# Sequence changes in a nanobody against a Sandaracinus amylolyticus response regulator

The target was a two-component response regulator from Sandaracinus amylolyticus, possibly a single domain of it.

Target sequence: MARLLVAEDYDDFRELLADYLRARGHDVIEARNGAEAVEAARLEHPDAIVMDLMMPVRDGASATRELKSSSATRGIPVVAVTAAAPRGVPAQEICPGCDALVAKPVDFGTLLGTLASLLRS

Starting nanobody, numbered sequentially along the chain: QVQLVESGGGVVQTGDSLMLSCTVSGHTSGITVYGWFRQTPRKQREFVAAIFASDDEKIYGNSVKGRFTVSRDNAKNMVYLRMNSLKPEDTAVYFCAVLAPEYYGGGGSGDEFYWGQGTQVTVSS

Modelled complex:
Amino acid sequence: MARLLVAEDYDDFRELLADYLRARGHDVIEARNGAEAVEAARLEHPDAIVMDLMMPVRDGASATRELKSSSATRGIPVVAVTAAAPRGVPAQEICPGCDALVAKPVDFGTLLGTLASLLRS
Amino acid sequence: QVQLVESGGGVVQTGDSLMLSCTVSGHTSGITVYGWFRQTPRKQREFVAAIFASDDEKIYGNSVKGRFTVSRDNAKNMVYLRMNSLKPEDTAVYFCAVLAPEYYGGGGSGDEFYWGQGTQVTVSS
């Protein structure tokens, strides 16, 4: 069992993903944008973060950079969820500091396995 | 592209059972979730049940857990919702939905829910 932070602006998808993870015994904190994600990470100290990179208000790449710049939060693994790489931008340049990437459309089995791997640190 | 058609709605009494069906057709490759949602006129759409394509794991909304069962016939691309012990608060329009790659609206934005037209379920007290 772990405490997970899920940052995703698409309400129906975020709620489904949160319920999926809760069904597997995890405690889930939800955030609707990168600013909420940073605040929740600081306040709740999740064991891992699932971060959609494309969100309004504050995107996930920017949020991840802030989290990894602070000693309080840099140790929290971040799994980025992203569409195929934007044209002309390599995927590794999209999320500096992310610990793993999961492409959209999301394979929930792959996401769960990735989280399990990072949590076994 | 993806076409969803619900059936099986109707008017029933408190305590009755009802089965909803959904035919999923058209461009069905890449679907990761098959689900049911419901809506009353005064509330946000509420999650009811889902099946995940990767492992057939099923999850249920808290208000229906233990009373509703979701199932799927993969060969026929059908999704079902068996609703037992119905209550007046289950009265709603029920929507079949799938989560799939976005096929419209702009490249590379990711997953999108696609919705059926809905079927009315009314539970009399």

All structures and all effects of sequence changes described here were predicted by computation, not measured.

Round 1. F52S+D55E in the binder's CDR2, together with L99G+F113Y in CDR3, ranked lower than the starting design. Neither sequence could be placed reliably on the target, so contacts did not explain the difference. The start remained the running best.

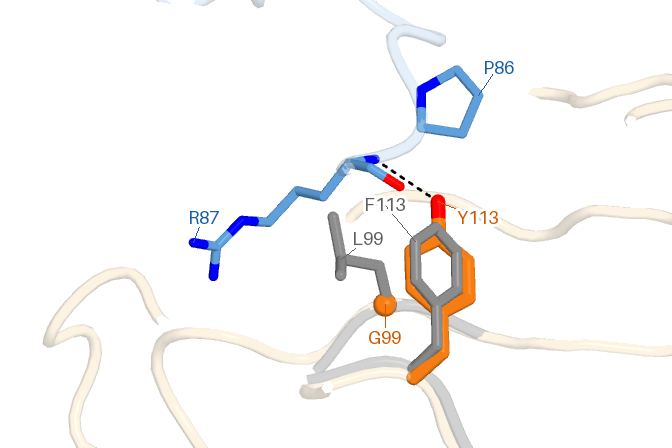
F113Y and L99G with target P86 and R87, the old binder laid onto the new pose; old side chains are gray, new ones orange and target residues blue. Each close-up shows one of several predicted models, with close polar atoms joined by dashes; the description keeps to bonds found in a majority of the models.

Round 2. F52Y alone was computed to be unfavorable and was dropped. It added only a hydroxyl to the CDR2 ring, and the binder's placement stayed too uncertain to show why that mattered.

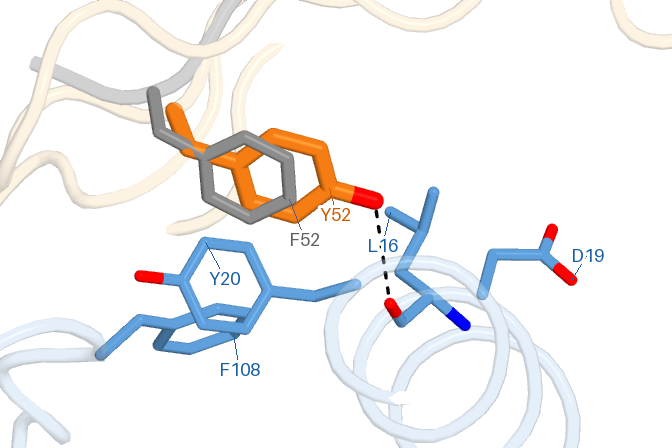
F52Y with target L16, D19, Y20 and F108.

Round 3. F113K also ranked lower than the start. An aromatic ring in CDR3 gave way to a flexible, positively charged chain, again without a dependable model of the complex.

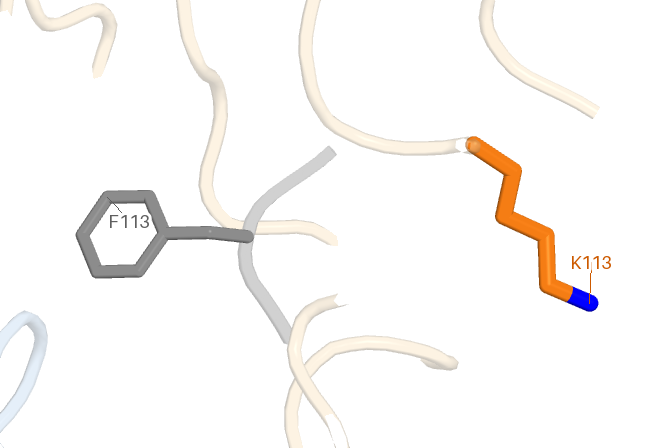
F113K, with the old binder laid onto the new pose and no target residue near enough to draw.

Round 4. F113R was likewise computed to be unfavorable, and F113 was retained. With both lysine and arginine ranking below phenylalanine, the position seemed poorly suited to positive charge, although no reliable contacts were available to support this.

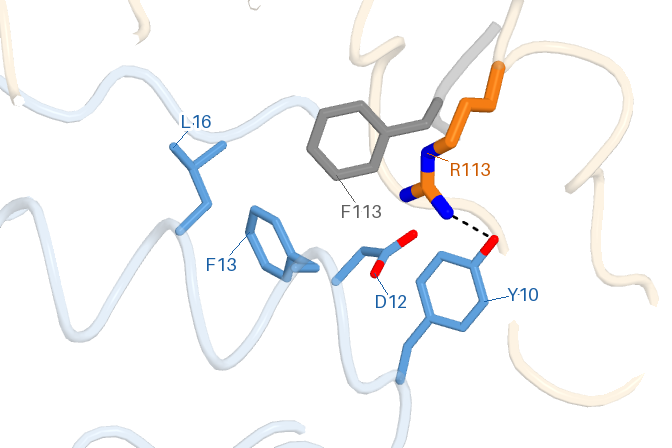
F113R with target Y10, D12, F13 and L16.

Round 5. With P101V, the design ranked lower. Removing proline would be expected to loosen the CDR3 backbone, but the binding geometry remained unresolved and no cause could be assigned. The start was still the running best.

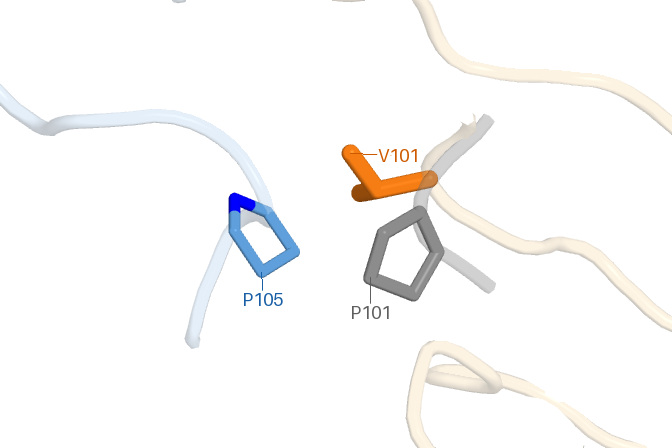
P101V with target P105.

Round 6. E57F in CDR2 ranked far higher and became the running best. The binder now adopted a well-defined position, with F57 lying against Y20, A23 and R24 on a target helix. An aromatic ring, a methyl group and the aliphatic stem of an arginine together offer a largely nonpolar surface. Phenylalanine could probably cover it without the cost of stripping water from a charged glutamate.

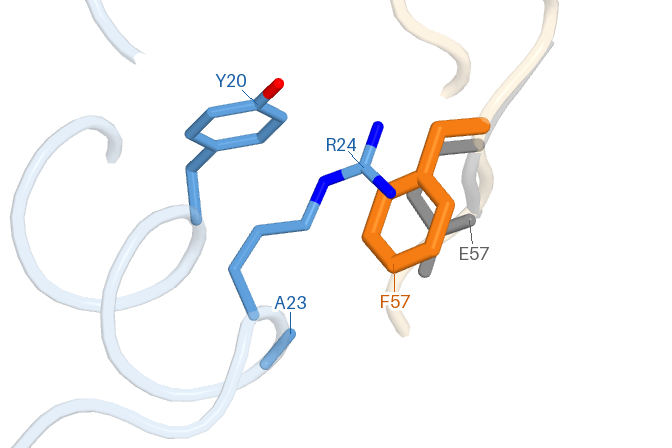
E57F with target Y20, A23 and R24.

Round 7. D55S was computed to be strongly unfavorable and was discarded. In the running best, D55 of CDR2 formed a salt bridge with target R24, and with serine the complex was no longer reliably predicted. The short, neutral side chain could not supply that charge pairing, which suggested that D55 and F57 worked together to anchor CDR2 around the same arginine.

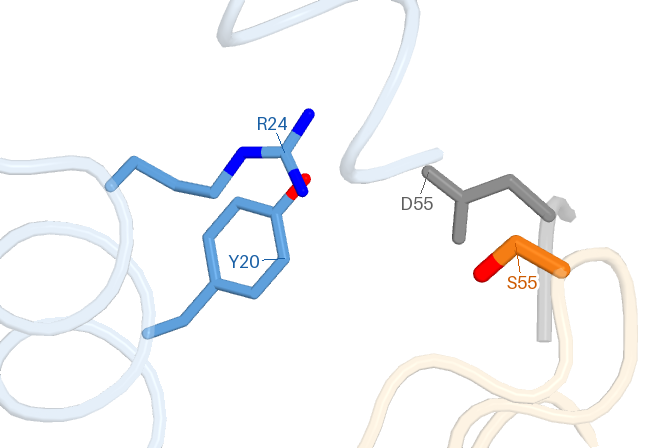
D55S with target Y20 and R24.

Round 8. The combination S54E+F57D+E112I ranked far lower, lost the defined binding position and was not kept. Binder S54 had only grazed target D107 and G109, F57 had covered the helical patch, and E112 in CDR3 had rested against target Y10 and hydrogen-bonded to it. The changes thus put an acid near an acid, removed the ring and eliminated a hydrogen-bonding group. Any of these could have contributed.

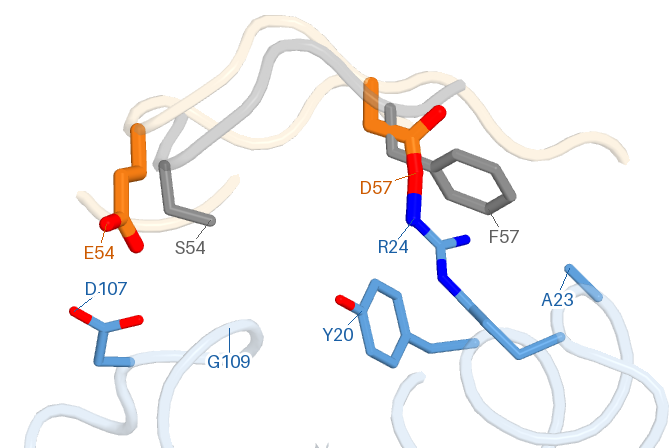
F57D and S54E with target Y20, A23, R24, D107 and G109.

Round 9. F57G on its own ranked far lower, so F57 stayed. Glycine left nothing to cover target Y20, A23 and R24, and the binder's placement became uncertain again. This indicated that the gain in round 6 came from the presence of the ring, and not simply from the removal of glutamate.

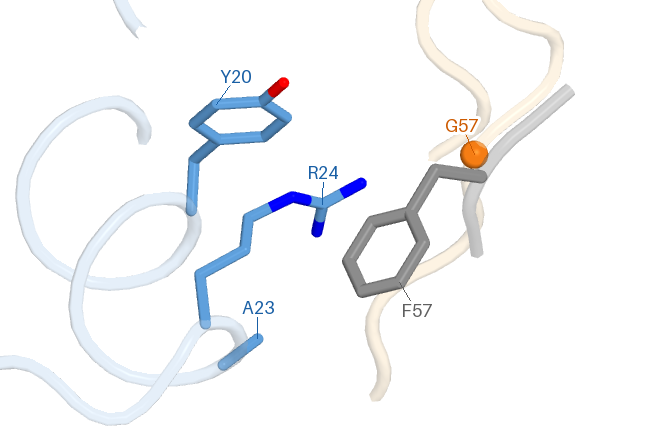
F57G with target Y20, A23 and R24.

Round 10. G30A+T32V+I59Y+S109I was computed to be strongly unfavorable and was set aside. In the binder's CDR1, G30 had made no consistent contact and T32 had brushed target P105, V106 and F108. I59 in CDR2 had leaned on target D19, while S109 in CDR3 had a backbone hydrogen bond to target K104. The new side chains were all larger or less polar, but without a trustworthy model of the variant none could be singled out.

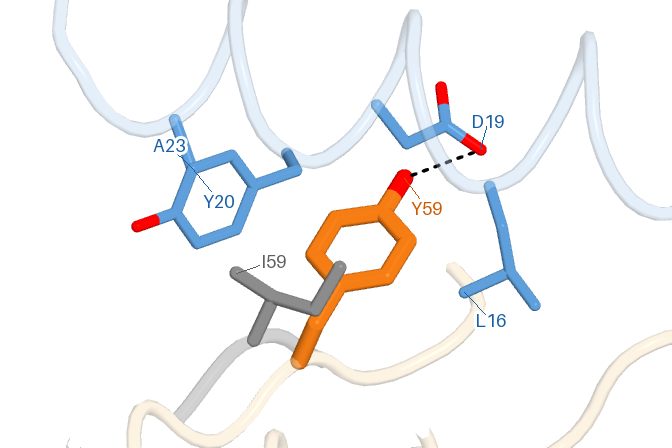
I59Y with target L16, D19, Y20 and A23.

Round 11. G110L in CDR3 left the ranking essentially unchanged and was not carried forward. Glycine had been in marginal contact with target A83 and K104, whereas leucine settled against A83. Binder S109 gained a hydrogen bond to the backbone of target K104 and binder D111 met target F13, but binder E112 no longer rested on target Y10. The gains and the loss may have offset each other.

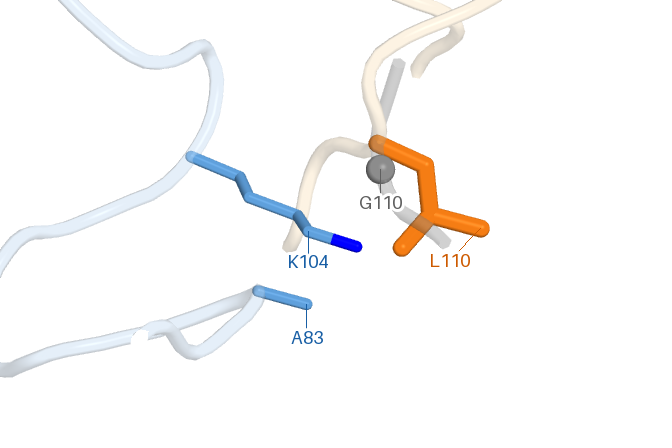
G110L with target A83 and K104.

Round 12. T32Q+S54D+G108Y+G110K ranked higher, and all four changes entered the running best. Where threonine had only skimmed the target, the longer Q32 reached the backbone of target V106 and formed a hydrogen bond. Binder Y108 laid its ring against target A83, K104 and P105, where glycine had made no lasting contact. These additions plausibly outweighed the placement of binder D54 near the like charge of target D107, though no change was tested alone. Binder K110 did not engage the target consistently.

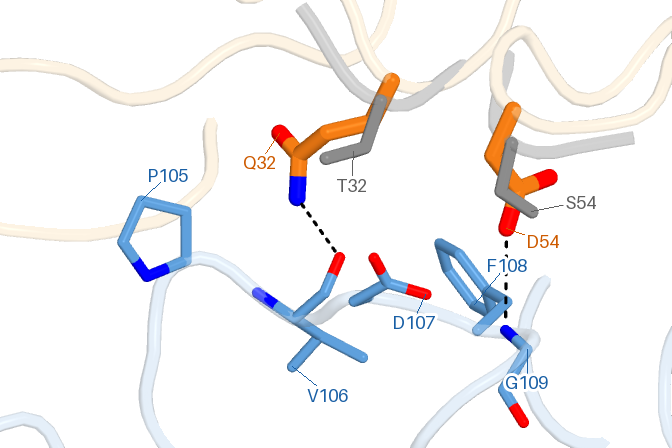
T32Q and S54D with target P105, V106, D107, F108 and G109.

Round 13. S109G in CDR3 ranked far lower, and serine was retained. Neither residue made a persistent target contact, so the effect appeared to be indirect. The neighboring binder Y108 came away from target A83 and K104, and binder I59 from target A23. In this sequence, the added flexibility of glycine may have let the loop shift out of a useful conformation.

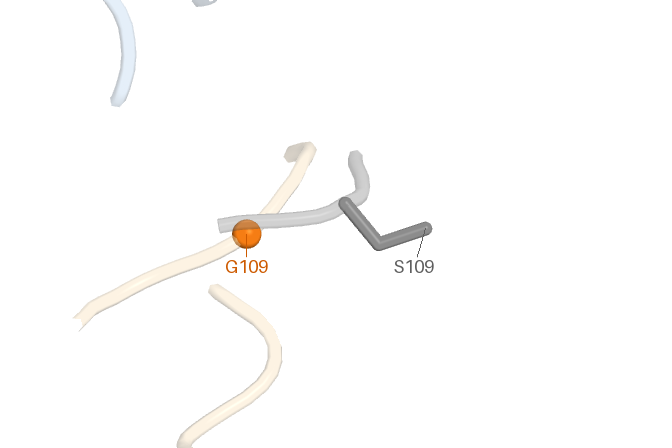
S109G, with no target residue near enough to draw.

Round 14. F52M+P101K+E102I was computed to be favorable and gave a new running best. In CDR2, M52 kept the contacts of phenylalanine with target Y20 and F108 but gave up L16. In CDR3, K101 preserved proline's contact with target P105 and added a salt bridge to target D107, while I102 lightly touched P105, which glutamate had not engaged. Elsewhere, binder Q32 gained side-chain contact and a backbone hydrogen bond with target F108, framework F37 met target D12, and binder D54 was no longer close to target D107. Binder V33 lost target F108, and binder I59 lost target A23. Better charge matching around D107 was a plausible explanation, but the three changes were not separated.

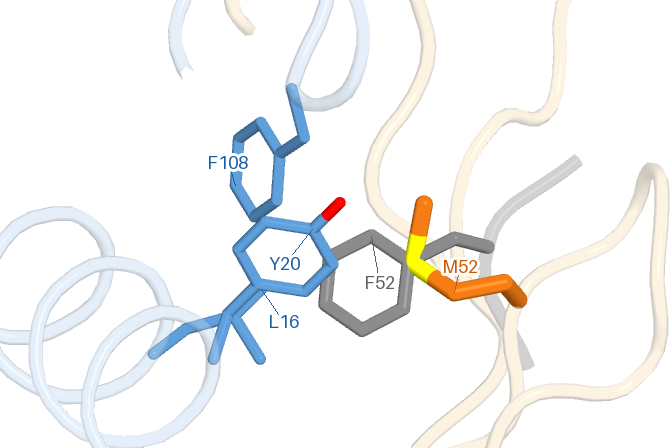
F52M with target L16, Y20 and F108.

Round 15. The design carrying Q32S+F57D+K101G+D111N ranked far lower and was discarded. S32 lost glutamine's hydrogen bonds to the backbone of target V106 and F108, and G101 lost the salt bridge to target D107. D57 paired with target R24, but the ring contacts vanished, as did binder D55's own bridge to R24 and binder L99's contact with target L16. N111 reproduced aspartate's contacts with target F13, P105 and V106, making it the least likely cause. New interactions of binder F47, S109 and F113 with target E15, K104 and Y10, respectively, evidently did not compensate.

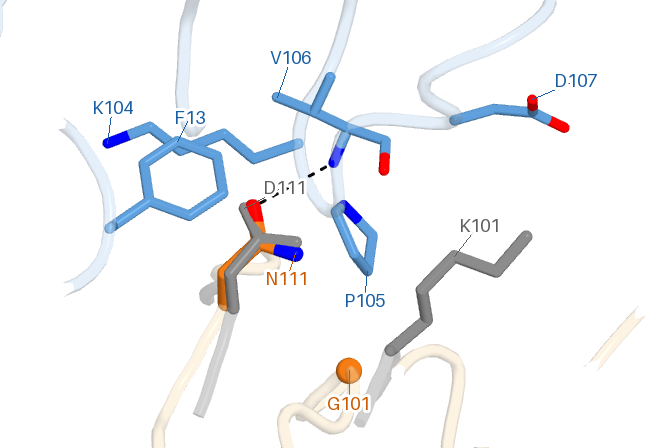
D111N and K101G with target F13, K104, P105, V106 and D107.

Round 16. S109G, now made in the round 14 design, ranked higher and was carried forward. Serine had been resting on target P105, whereas glycine made only light contact with target A83, K104 and P105. The adjacent binder Y108 gained contacts with target A84 and P86. The same change had been strongly unfavorable in round 13, and the two parent sequences differed only by F52M+P101K+E102I. Glycine's flexibility therefore seemed to help or harm depending on how the rest of the binder held the loop.

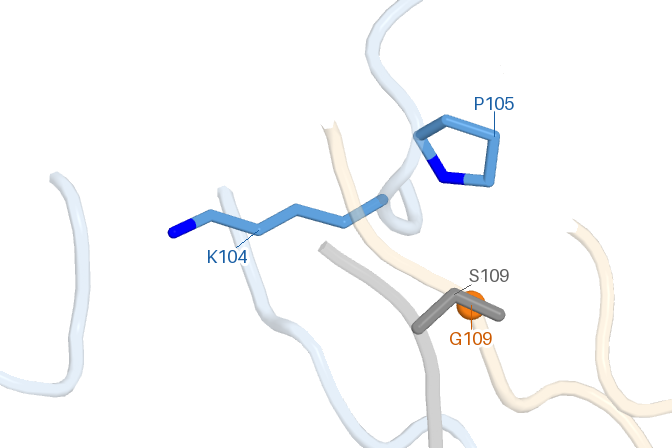
S109G with target K104 and P105.

Round 17. F57Y+G109Y+F113L was computed to be strongly unfavorable, leaving the running best as it was. The variant could not be positioned with confidence. It added a hydroxyl to the ring covering target Y20, A23 and R24, and put a bulky residue where glycine had passed close to target A83, K104 and P105. It also replaced F113, whose ring had nestled among target Y10, D12, F13 and L16, with the smaller leucine. Crowding or lost aromatic contact could have been responsible.

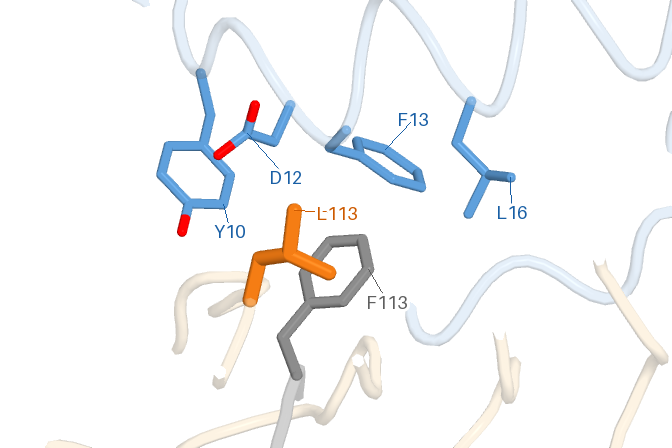
F113L with target Y10, D12, F13 and L16.

The best design overall was that of round 16, which carried T32Q+F52M+S54D+E57F+P101K+E102I+G108Y+S109G+G110K. It ranked far higher than the start, and its interface was predicted with confidence.

Final sequence: QVQLVESGGGVVQTGDSLMLSCTVSGHTSGIQVYGWFRQTPRKQREFVAAIMADDDFKIYGNSVKGRFTVSRDNAKNMVYLRMNSLKPEDTAVYFCAVLAKIYYGGGYGKDEFYWGQGTQVTVSS

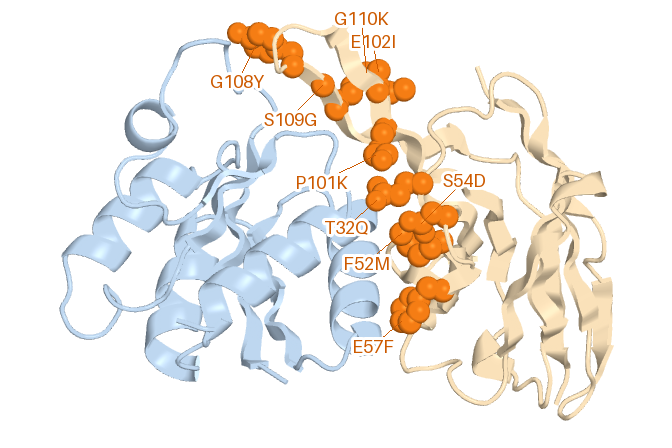
The final complex, with the target in pale blue, the binder in pale orange and side chains that differ from the start as orange spheres.

Taken together, the predictions favored a binder that covered the nonpolar face of the target's helices and paired with the charges at its edges. The clearest preferences, each supported by single changes, were a phenylalanine at binder position 57 over target Y20, A23 and R24, and an aspartate at 55 to pair with R24. In the final model, binder V33, F47, M52, I59, L99 and F113 extended the nonpolar cover across target Y10, F13, L16, Y20 and F108. Framework R45 formed a salt bridge with target D12, which binder F37 and W115 also contacted.

Along the target's loops, the favored design offered a long hydrogen-bonding side chain, Q32, to the backbone of V106 and F108, with binder D111 also bonding to V106. It set a positive residue, K101, against target D107 and an aromatic one, Y108, against target A84 and P86, while the backbone of binder G107 bonded to that of target A85. The changes at 32, 101 and 108 were made only in groups, so their individual value was less certain. The predictions disfavored glycine or an acid at binder position 57, loss of the charge at 55, and a positive residue at 113, the last tested only in the starting sequence. Bulky residues at 109 appeared only in lower-ranking combinations, and glycine there was favorable only once F52M+P101K+E102I was in place.